The nanobody covers a surface of loops and short stretches of strand, where aromatic and small hydrophobic side chains lie among charged ones. That surface belongs to a cyclophilin-like domain-containing protein from Gallibacterium salpingitidis.

Target sequence: MKIEIDIERTQQKVIATLAEDNPSALAFYQQLPLTLTLKDYAGAEKISPALLKPLPSNTNGYEGKQGDITYYAPWGNLAIFYRDSAVGYATGLIYLGKVEQNLAALDNLNGEKVTIRQVK

Starting nanobody: QVQLQESGGGLVQAGGSLRLSCAVSGSISGFFVLDWYRQAPGKQRELVASLFNYEYPVYADSVKGRFTITRDNAKNTVYLQMNSLKPEDTAVYYCHAQKKVGRYSREVEQYWGQGTQVTVSS

The two are predicted to dock like this:
Amino acid sequence: MKIEIDIERTQQKVIATLAEDNPSALAFYQQLPLTLTLKDYAGAEKISPALLKPLPSNTNGYEGKQGDITYYAPWGNLAIFYRDSAVGYATGLIYLGKVEQNLAALDNLNGEKVTIRQVK
Amino acid sequence: QVQLQESGGGLVQAGGSLRLSCAVSGSISGFFVLDWYRQAPGKQRELVASLFNYEYPVYADSVKGRFTITRDNAKNTVYLQMNSLKPEDTAVYYCHAQKKVGRYSREVEQYWGQGTQVTVSS
Repeated sequence: MKIEIDIERTQQKVIATLAEDNPSALAFYQQLPLTLTLKDYAGAEKISPALLKPLPSNTNGYEGKQGDITYYAPWGNLAIFYRDSAVGYATGLIYLGKVEQNLAALDNLNGEKVTIRQVK
Repeated sequence: QVQLQESGGGLVQAGGSLRLSCAVSGSISGFFVLDWYRQAPGKQRELVASLFNYEYPVYADSVKGRFTITRDNAKNTVYLQMNSLKPEDTAVYYCHAQKKVGRYSREVEQYWGQGTQVTVSS
């Protein structure tokens, strides 16, 4: 499942792929398009507010890696890792997919709008 | 509560050097991110330098090769050595620190200093 993240201020586009066999990733894909404000978190992530429609989740954990698109169930939000996680392994962090192109466009986002949409 | 206090700012001629210090009121060893930010009048606060994940240095492109971030755990202090200063480096410089909260949680605590003015004259 291919998606595009359009950055409002810079007009840059980030291309990512969501996992096909992942119920949380499918549920996220089916909610698109979404317009979200992303802000920096922990020097490694761009995070959204809580999604209006929570994704399916579990209590398993994950450690975010550079390029990962994830969902943090305890806060109900997206986290996109532009660096390997500095916080480390977290219970309730769910892998959704991976950025394929133009990850560097996220480096300086803080408090900025993006529109995430399906690429068909 | 942890406090961060910057010092070492001032007026300097272009091409000169300054060393900023950020004293931490507690142990610095628990902070997994230690940063310097700056804000010029009418501009957004921007990252200048970071010791990411304890020890990995990251720099803004505009300061690479001129600025060096270091930490001294024994003195609970983070430093920013600023060389070859330019008028465009004029800003208030802020120390920023992040500490993990608990195990297997994504929560962090963030701390900001009050800032120190750096003015570079041409």

Every structure and every effect on binding here is computed rather than measured. Numbering runs sequentially along each chain, without an antibody scheme. Replacements are always in the binder, and each design is built on and compared with the current lead, initially the starting nanobody.

## The flanks of CDR3

Binder Q98 rests against target A42, while V108 touches target Y41 and hydrogen-bonds to it through its own backbone. Which way does predicted affinity move with Q98→R/V108→A?

Downward. The variant cannot be placed reliably, so crowding by arginine or lost packing from alanine are only guesses.

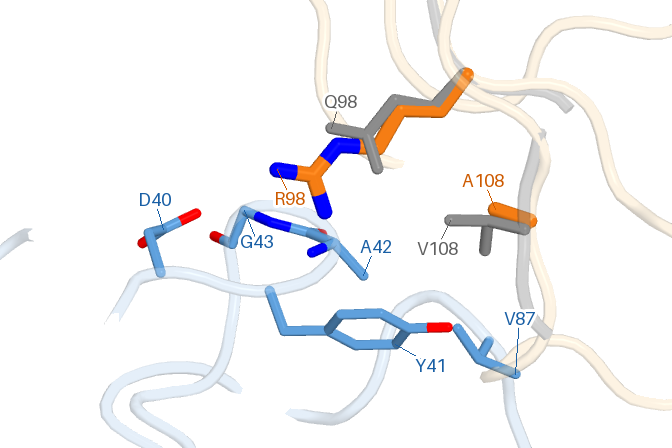
Q98→R/V108→A laid onto the earlier pose near target Y41 and A42, with old side chains gray, new ones orange and target residues blue. Dashes in these pictures mark polar contacts in a single prediction; the discussion ignores those that don't recur across predictions.

## Leucine and lysine in CDR3

Binder Y104 lies against target Y89 and pairs backbones with T91. Binder R106 forms a salt bridge with target E45 amid Y72, W75, V87, A90 and L93. Is predicted binding stronger or weaker with Y104→L/R106→K?

Weaker, with no dependable pose. Lysine keeps the charge but lacks arginine's flat end, which suits aromatic surroundings, and leucine lacks a ring. Either loss could matter.

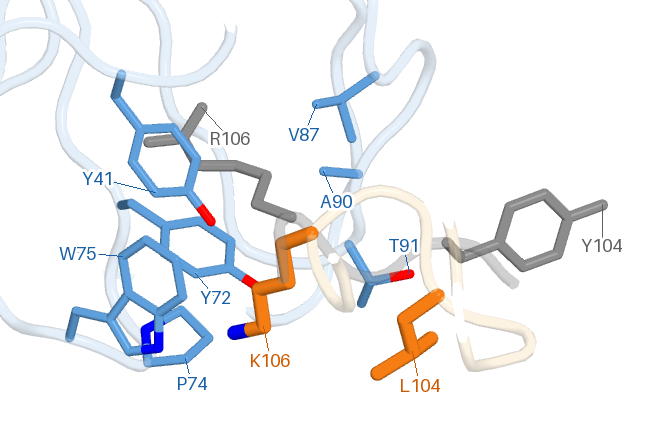
Y104→L/R106→K laid onto the earlier pose near target Y72, W75 and T91.

## Threonine at 105

Binder S105 only grazes target Y72 and V87. Does S105→T cost us any predicted binding?

No, it holds about level. The pose is uncertain, but an extra methyl group seems tolerable here. The starting nanobody remains the current lead.

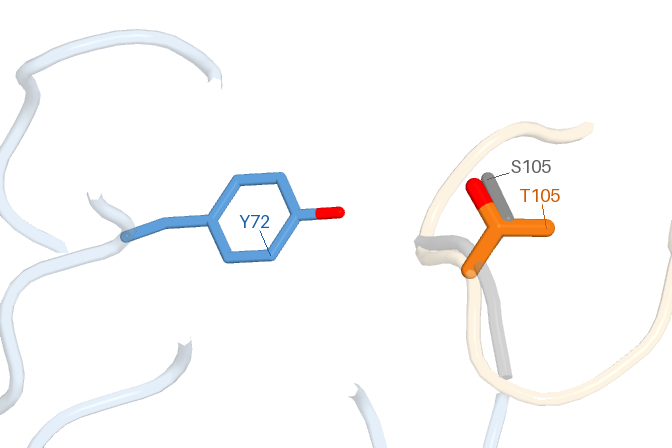
S105→T beside target Y72.

## Leucine at 52, aspartate at 106

Binder F52 covers target G43, A44, R83 and A86, and binder R106 pairs with target E45. Where does F52→L/R106→D send predicted affinity?

Down. No trustworthy structure emerges. An acid facing target E45 would plausibly be repelled, though the smaller residue at 52 may contribute.

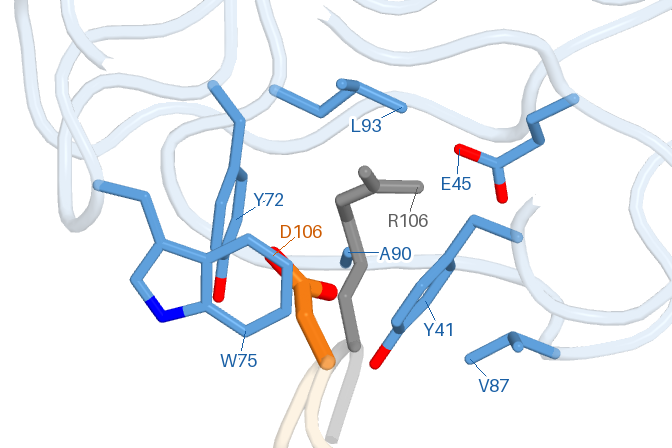
R106→D laid onto the earlier pose among target E45, Y72 and W75.

## Alanine at 32, glutamine at 106

Binder F32 contacts target A42, A86 and V87. F32→A/R106→Q removes that ring and the charge facing target E45. Should we expect stronger or weaker binding?

Weaker, by prediction. The new contacts are unresolved, and we cannot separate lost hydrophobic surface from a lost salt bridge.

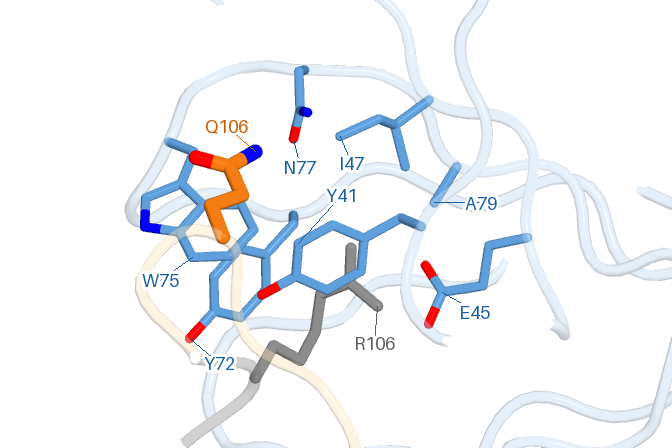
R106→Q laid onto the earlier pose near target Y41, E45 and W75.

## Arginine at 56, threonine at 105

Binder Y56 has no steady partner, and S105 brushes target Y72 and V87. Is there a price for Y56→R/S105→T?

No, predicted binding improves, and this becomes the current lead. R56 also lacks a steady partner, while T105 lightly touches target Y72, V87, Y89 and A90. Target R83 gains a salt bridge with binder E55 and loses contact with binder V58. Binder K100 moves its hydrogen bond from the backbone of target A86 to that of V87.

Since S105→T alone changes little, R56 probably helps, alone or together with T105, perhaps by rearranging CDR2.

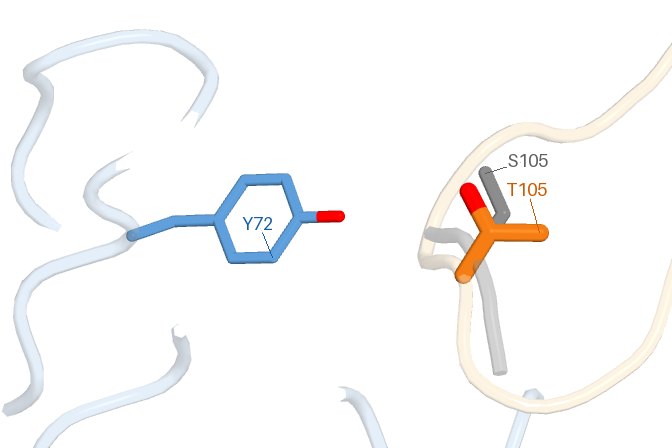
S105→T next to target Y72.

## Asparagine at 52, phenylalanine at 104

Binder F52 starts out against the target loops around G43 and A86, and binder Y104 against target Y89. Which direction does predicted affinity take with F52→N/Y104→F?

Sharply upward, and both replacements join the current lead. N52 hydrogen-bonds to the backbone of target A42 and G43 and touches A86, while F104 keeps tyrosine's contacts. The pose shifts: binder V33 takes over from F32 at target A42, and binder L47 meets target D40 and L109. Binder E55 loses its salt bridge, and R106 leaves target L93.

A small amide may satisfy exposed backbone that a phenyl ring can only cover, although removing the hydroxyl at 104 could also contribute.

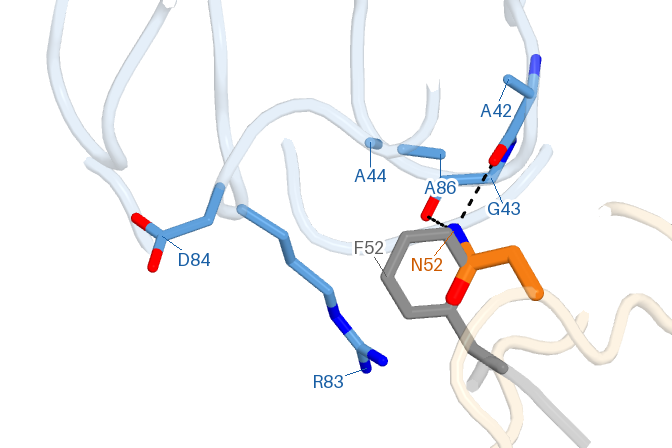
F52→N beside target A42, G43 and A86.

## Glutamate at 52, glycine at 103

Binder N52 now bonds to the target backbone, whereas R103 has no lasting contact. Which word fits predicted binding with N52→E/R103→G, stronger or weaker?

Much weaker, and the pose is in doubt. Glutamate's charged side chain cannot donate hydrogen bonds as asparagine does, and glycine may loosen CDR3.

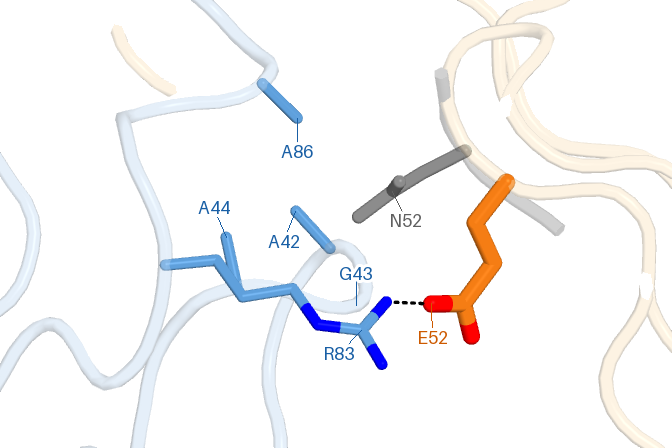
N52→E near target A42, G43 and R83.

## Isoleucine at 33, leucine at 100

Binder V33 touches target A42, and binder K100 lies along target V87, bonding to its backbone. Do we give up anything with V33→I/K100→L?

Yes, a great deal of predicted binding. With no reliable placement, we can only infer that leucine forfeits the hydrogen bond or that isoleucine crowds target A42.

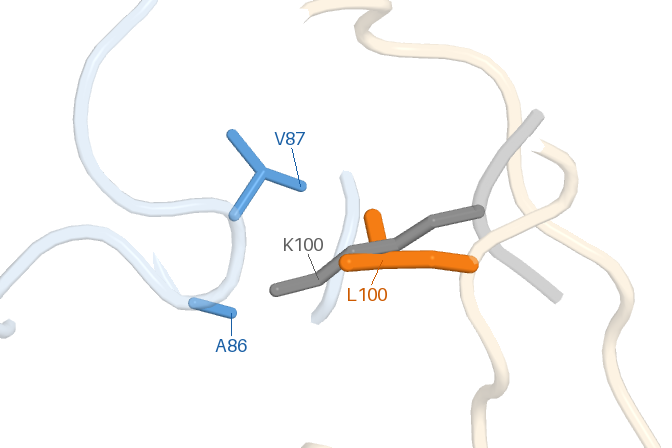
K100→L beside target A86 and V87.

## Asparagine at 58

In the shifted pose, binder V58 nestles among target G43, Y82, R83, N108 and L109. Which way does V58→N move predicted affinity?

Far downward, and here a single replacement is responsible. Its contacts are uncertain, but a polar amide probably gives up water without finding good partners in a niche that suits valine.

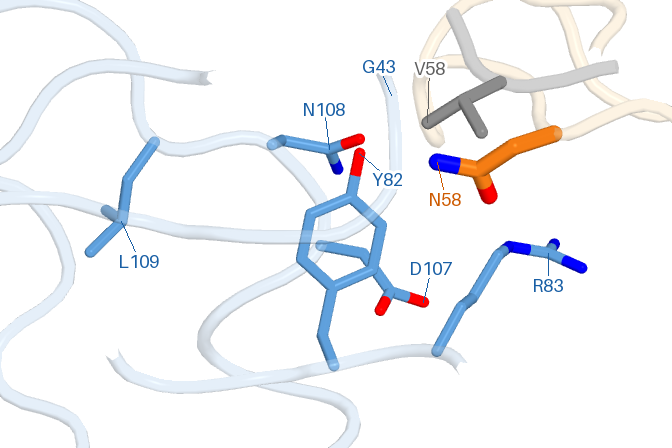
V58→N among target Y82, R83, N108 and L109.

## Tyrosine at 56, threonine at 59

Binder R56 now forms a salt bridge with target D107. It also lies against target R83, despite their like charges, and bonds to it through its own backbone. Binder Y59 pairs backbones with target L109. Is R56→Y/Y59→T predicted to bind more strongly or more weakly?

Far more weakly, with no settled pose. Tyrosine cannot keep the salt bridge, and threonine might disturb the backbone pairing.

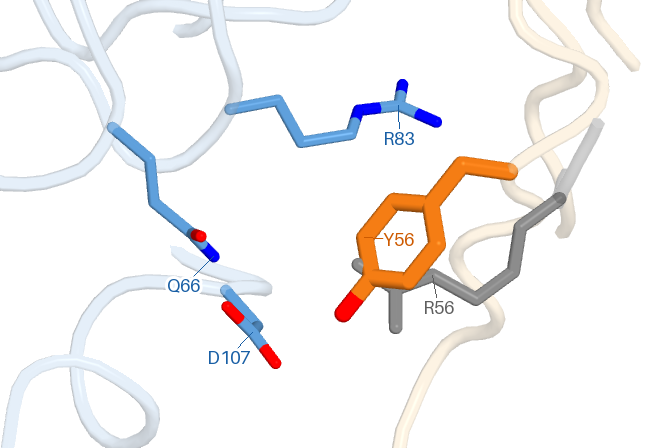
R56→Y near target R83 and D107.

## Leucine at 105

Binder T105 just skims target Y72 and Y89. Does T105→L cost anything?

Yes, predicted binding falls steeply. Such light contacts do not explain the loss, and the variant's placement is unclear. Serine and threonine both serve, so small size or a hydroxyl may support the loop's shape.

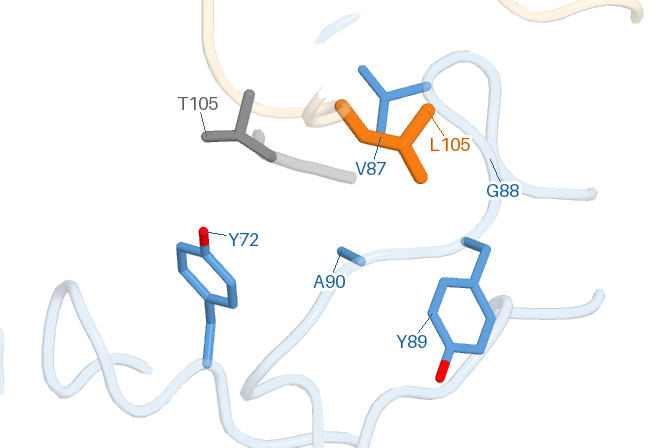
T105→L laid onto the earlier pose near target Y72 and Y89.

## Phenylalanine at 108

Binder V108 now makes only glancing contact with target Y41. Where does predicted affinity go with V108→F?

A long way down. There is no dependable structure to explain it, but the ring may be too bulky. Light contact need not mean spare room.

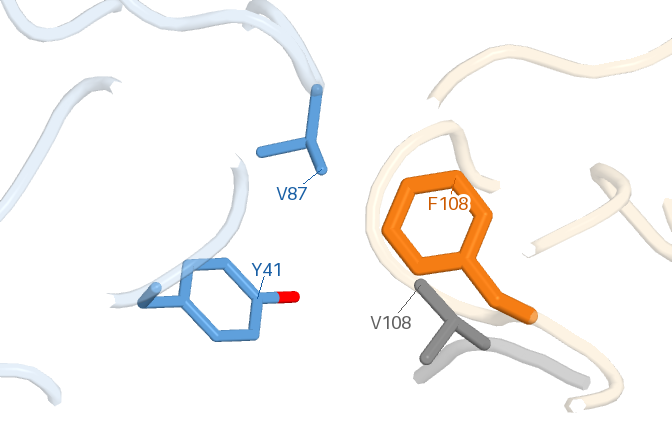
V108→F laid onto the earlier pose near target Y41 and V87.

## Tryptophan at 52, isoleucine at 105

Binder N52 bonds to target A42 and G43, while T105 brushes target Y72 and Y89. Does N52→W/T105→I make modelled binding stronger or weaker?

Much weaker, with the contacts unresolved. Both positions trade a small polar group for hydrophobic bulk, and either could spoil the fit.

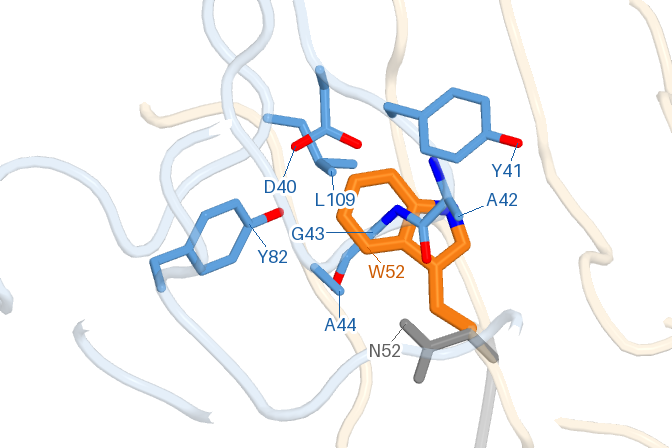
N52→W laid onto the earlier pose near target A42, G43 and Y82.

## Arginine at 54

Binder Y54, in CDR2, makes no consistent contact with the target. Do we lose anything with Y54→R?

No, predicted binding rises, and this design becomes the current lead. R54 forms a salt bridge with target E63 and a hydrogen bond to the backbone of target S85. Its long, positive side chain apparently reaches partners that tyrosine leaves unused.

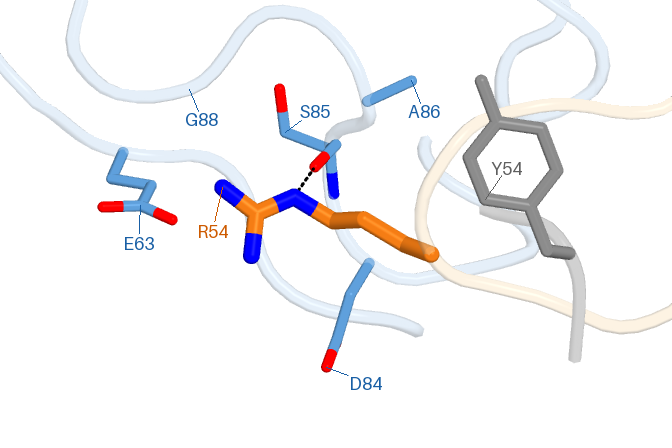
Y54→R near target E63 and S85, with the old binder laid onto the new pose.

## Asparagine at 58, aspartate at 107

Binder V58 sits by target Y82 and L109, while binder E107 leans on and hydrogen-bonds to target W75. In which direction does V58→N/E107→D push predicted affinity?

Steeply down, leaving no credible pose. The earlier result for V58→N could account for this, so we learn little about shortening the acid at 107.

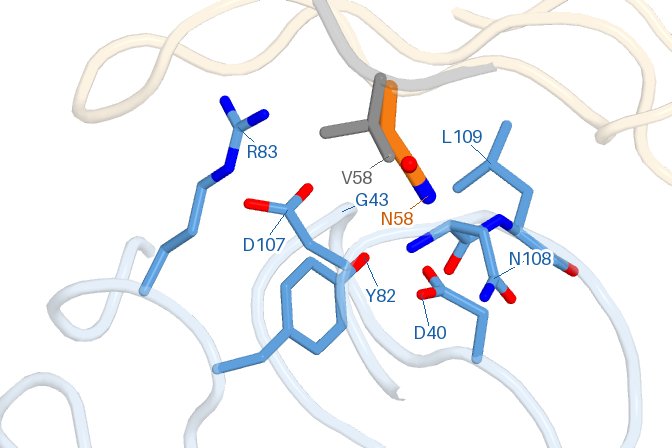
V58→N laid onto the earlier pose among target G43, Y82 and L109.

## Isoleucine at 52, serine at 104

Binder N52 bonds to the backbone of target A42 and G43, and binder F104 rests on target Y89. Stronger or weaker: what is the prediction for N52→I/F104→S?

Far weaker. The arrangement is uncertain, but isoleucine has no side-chain hydrogen bond to offer and serine has no ring, so both are suspects.

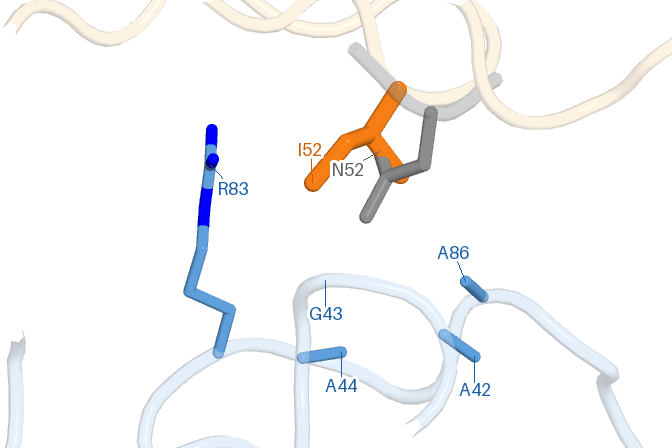
N52→I beside target A42, G43 and A86.

## What the target wants

The best design carries F52→N/Y54→R/Y56→R/Y104→F/S105→T and is predicted to bind far better than the start, with a confidently modelled interface.

Final nanobody: QVQLQESGGGLVQAGGSLRLSCAVSGSISGFFVLDWYRQAPGKQRELVASLNNRERPVYADSVKGRFTITRDNAKNTVYLQMNSLKPEDTAVYYCHAQKKVGRFTREVEQYWGQGTQVTVSS

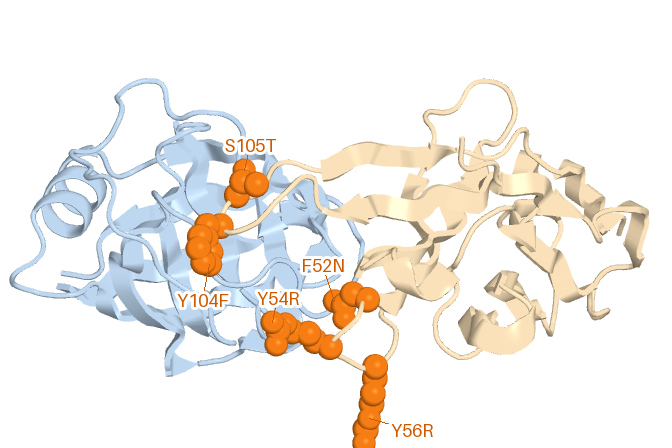
The final complex, with the target pale blue, the binder pale orange and side chains that differ from the start as orange spheres.

In CDR3, the predictions favor arginine at 106, paired with target E45 among Y41, Y72 and W75. They also favor keeping a ring at 104 against target Y89 and lysine at 100 against target V87, though the evidence for all these comes from paired replacements.

In CDR2, they favor a small amide at 52 for the backbone of target A42 and G43, and a compact hydrophobic residue at 58 beside target Y82 and L109. Arginine suits 54, where it reaches target E63, and probably 56 too. Binder F32, V33 and L47 add packing, while framework D61 pairs with target R9.

The predictions argue against asparagine at 58, leucine at 105 and phenylalanine at 108. Less directly, they discourage acidic or hydrophobic residues at 52 and giving up R106, even for lysine.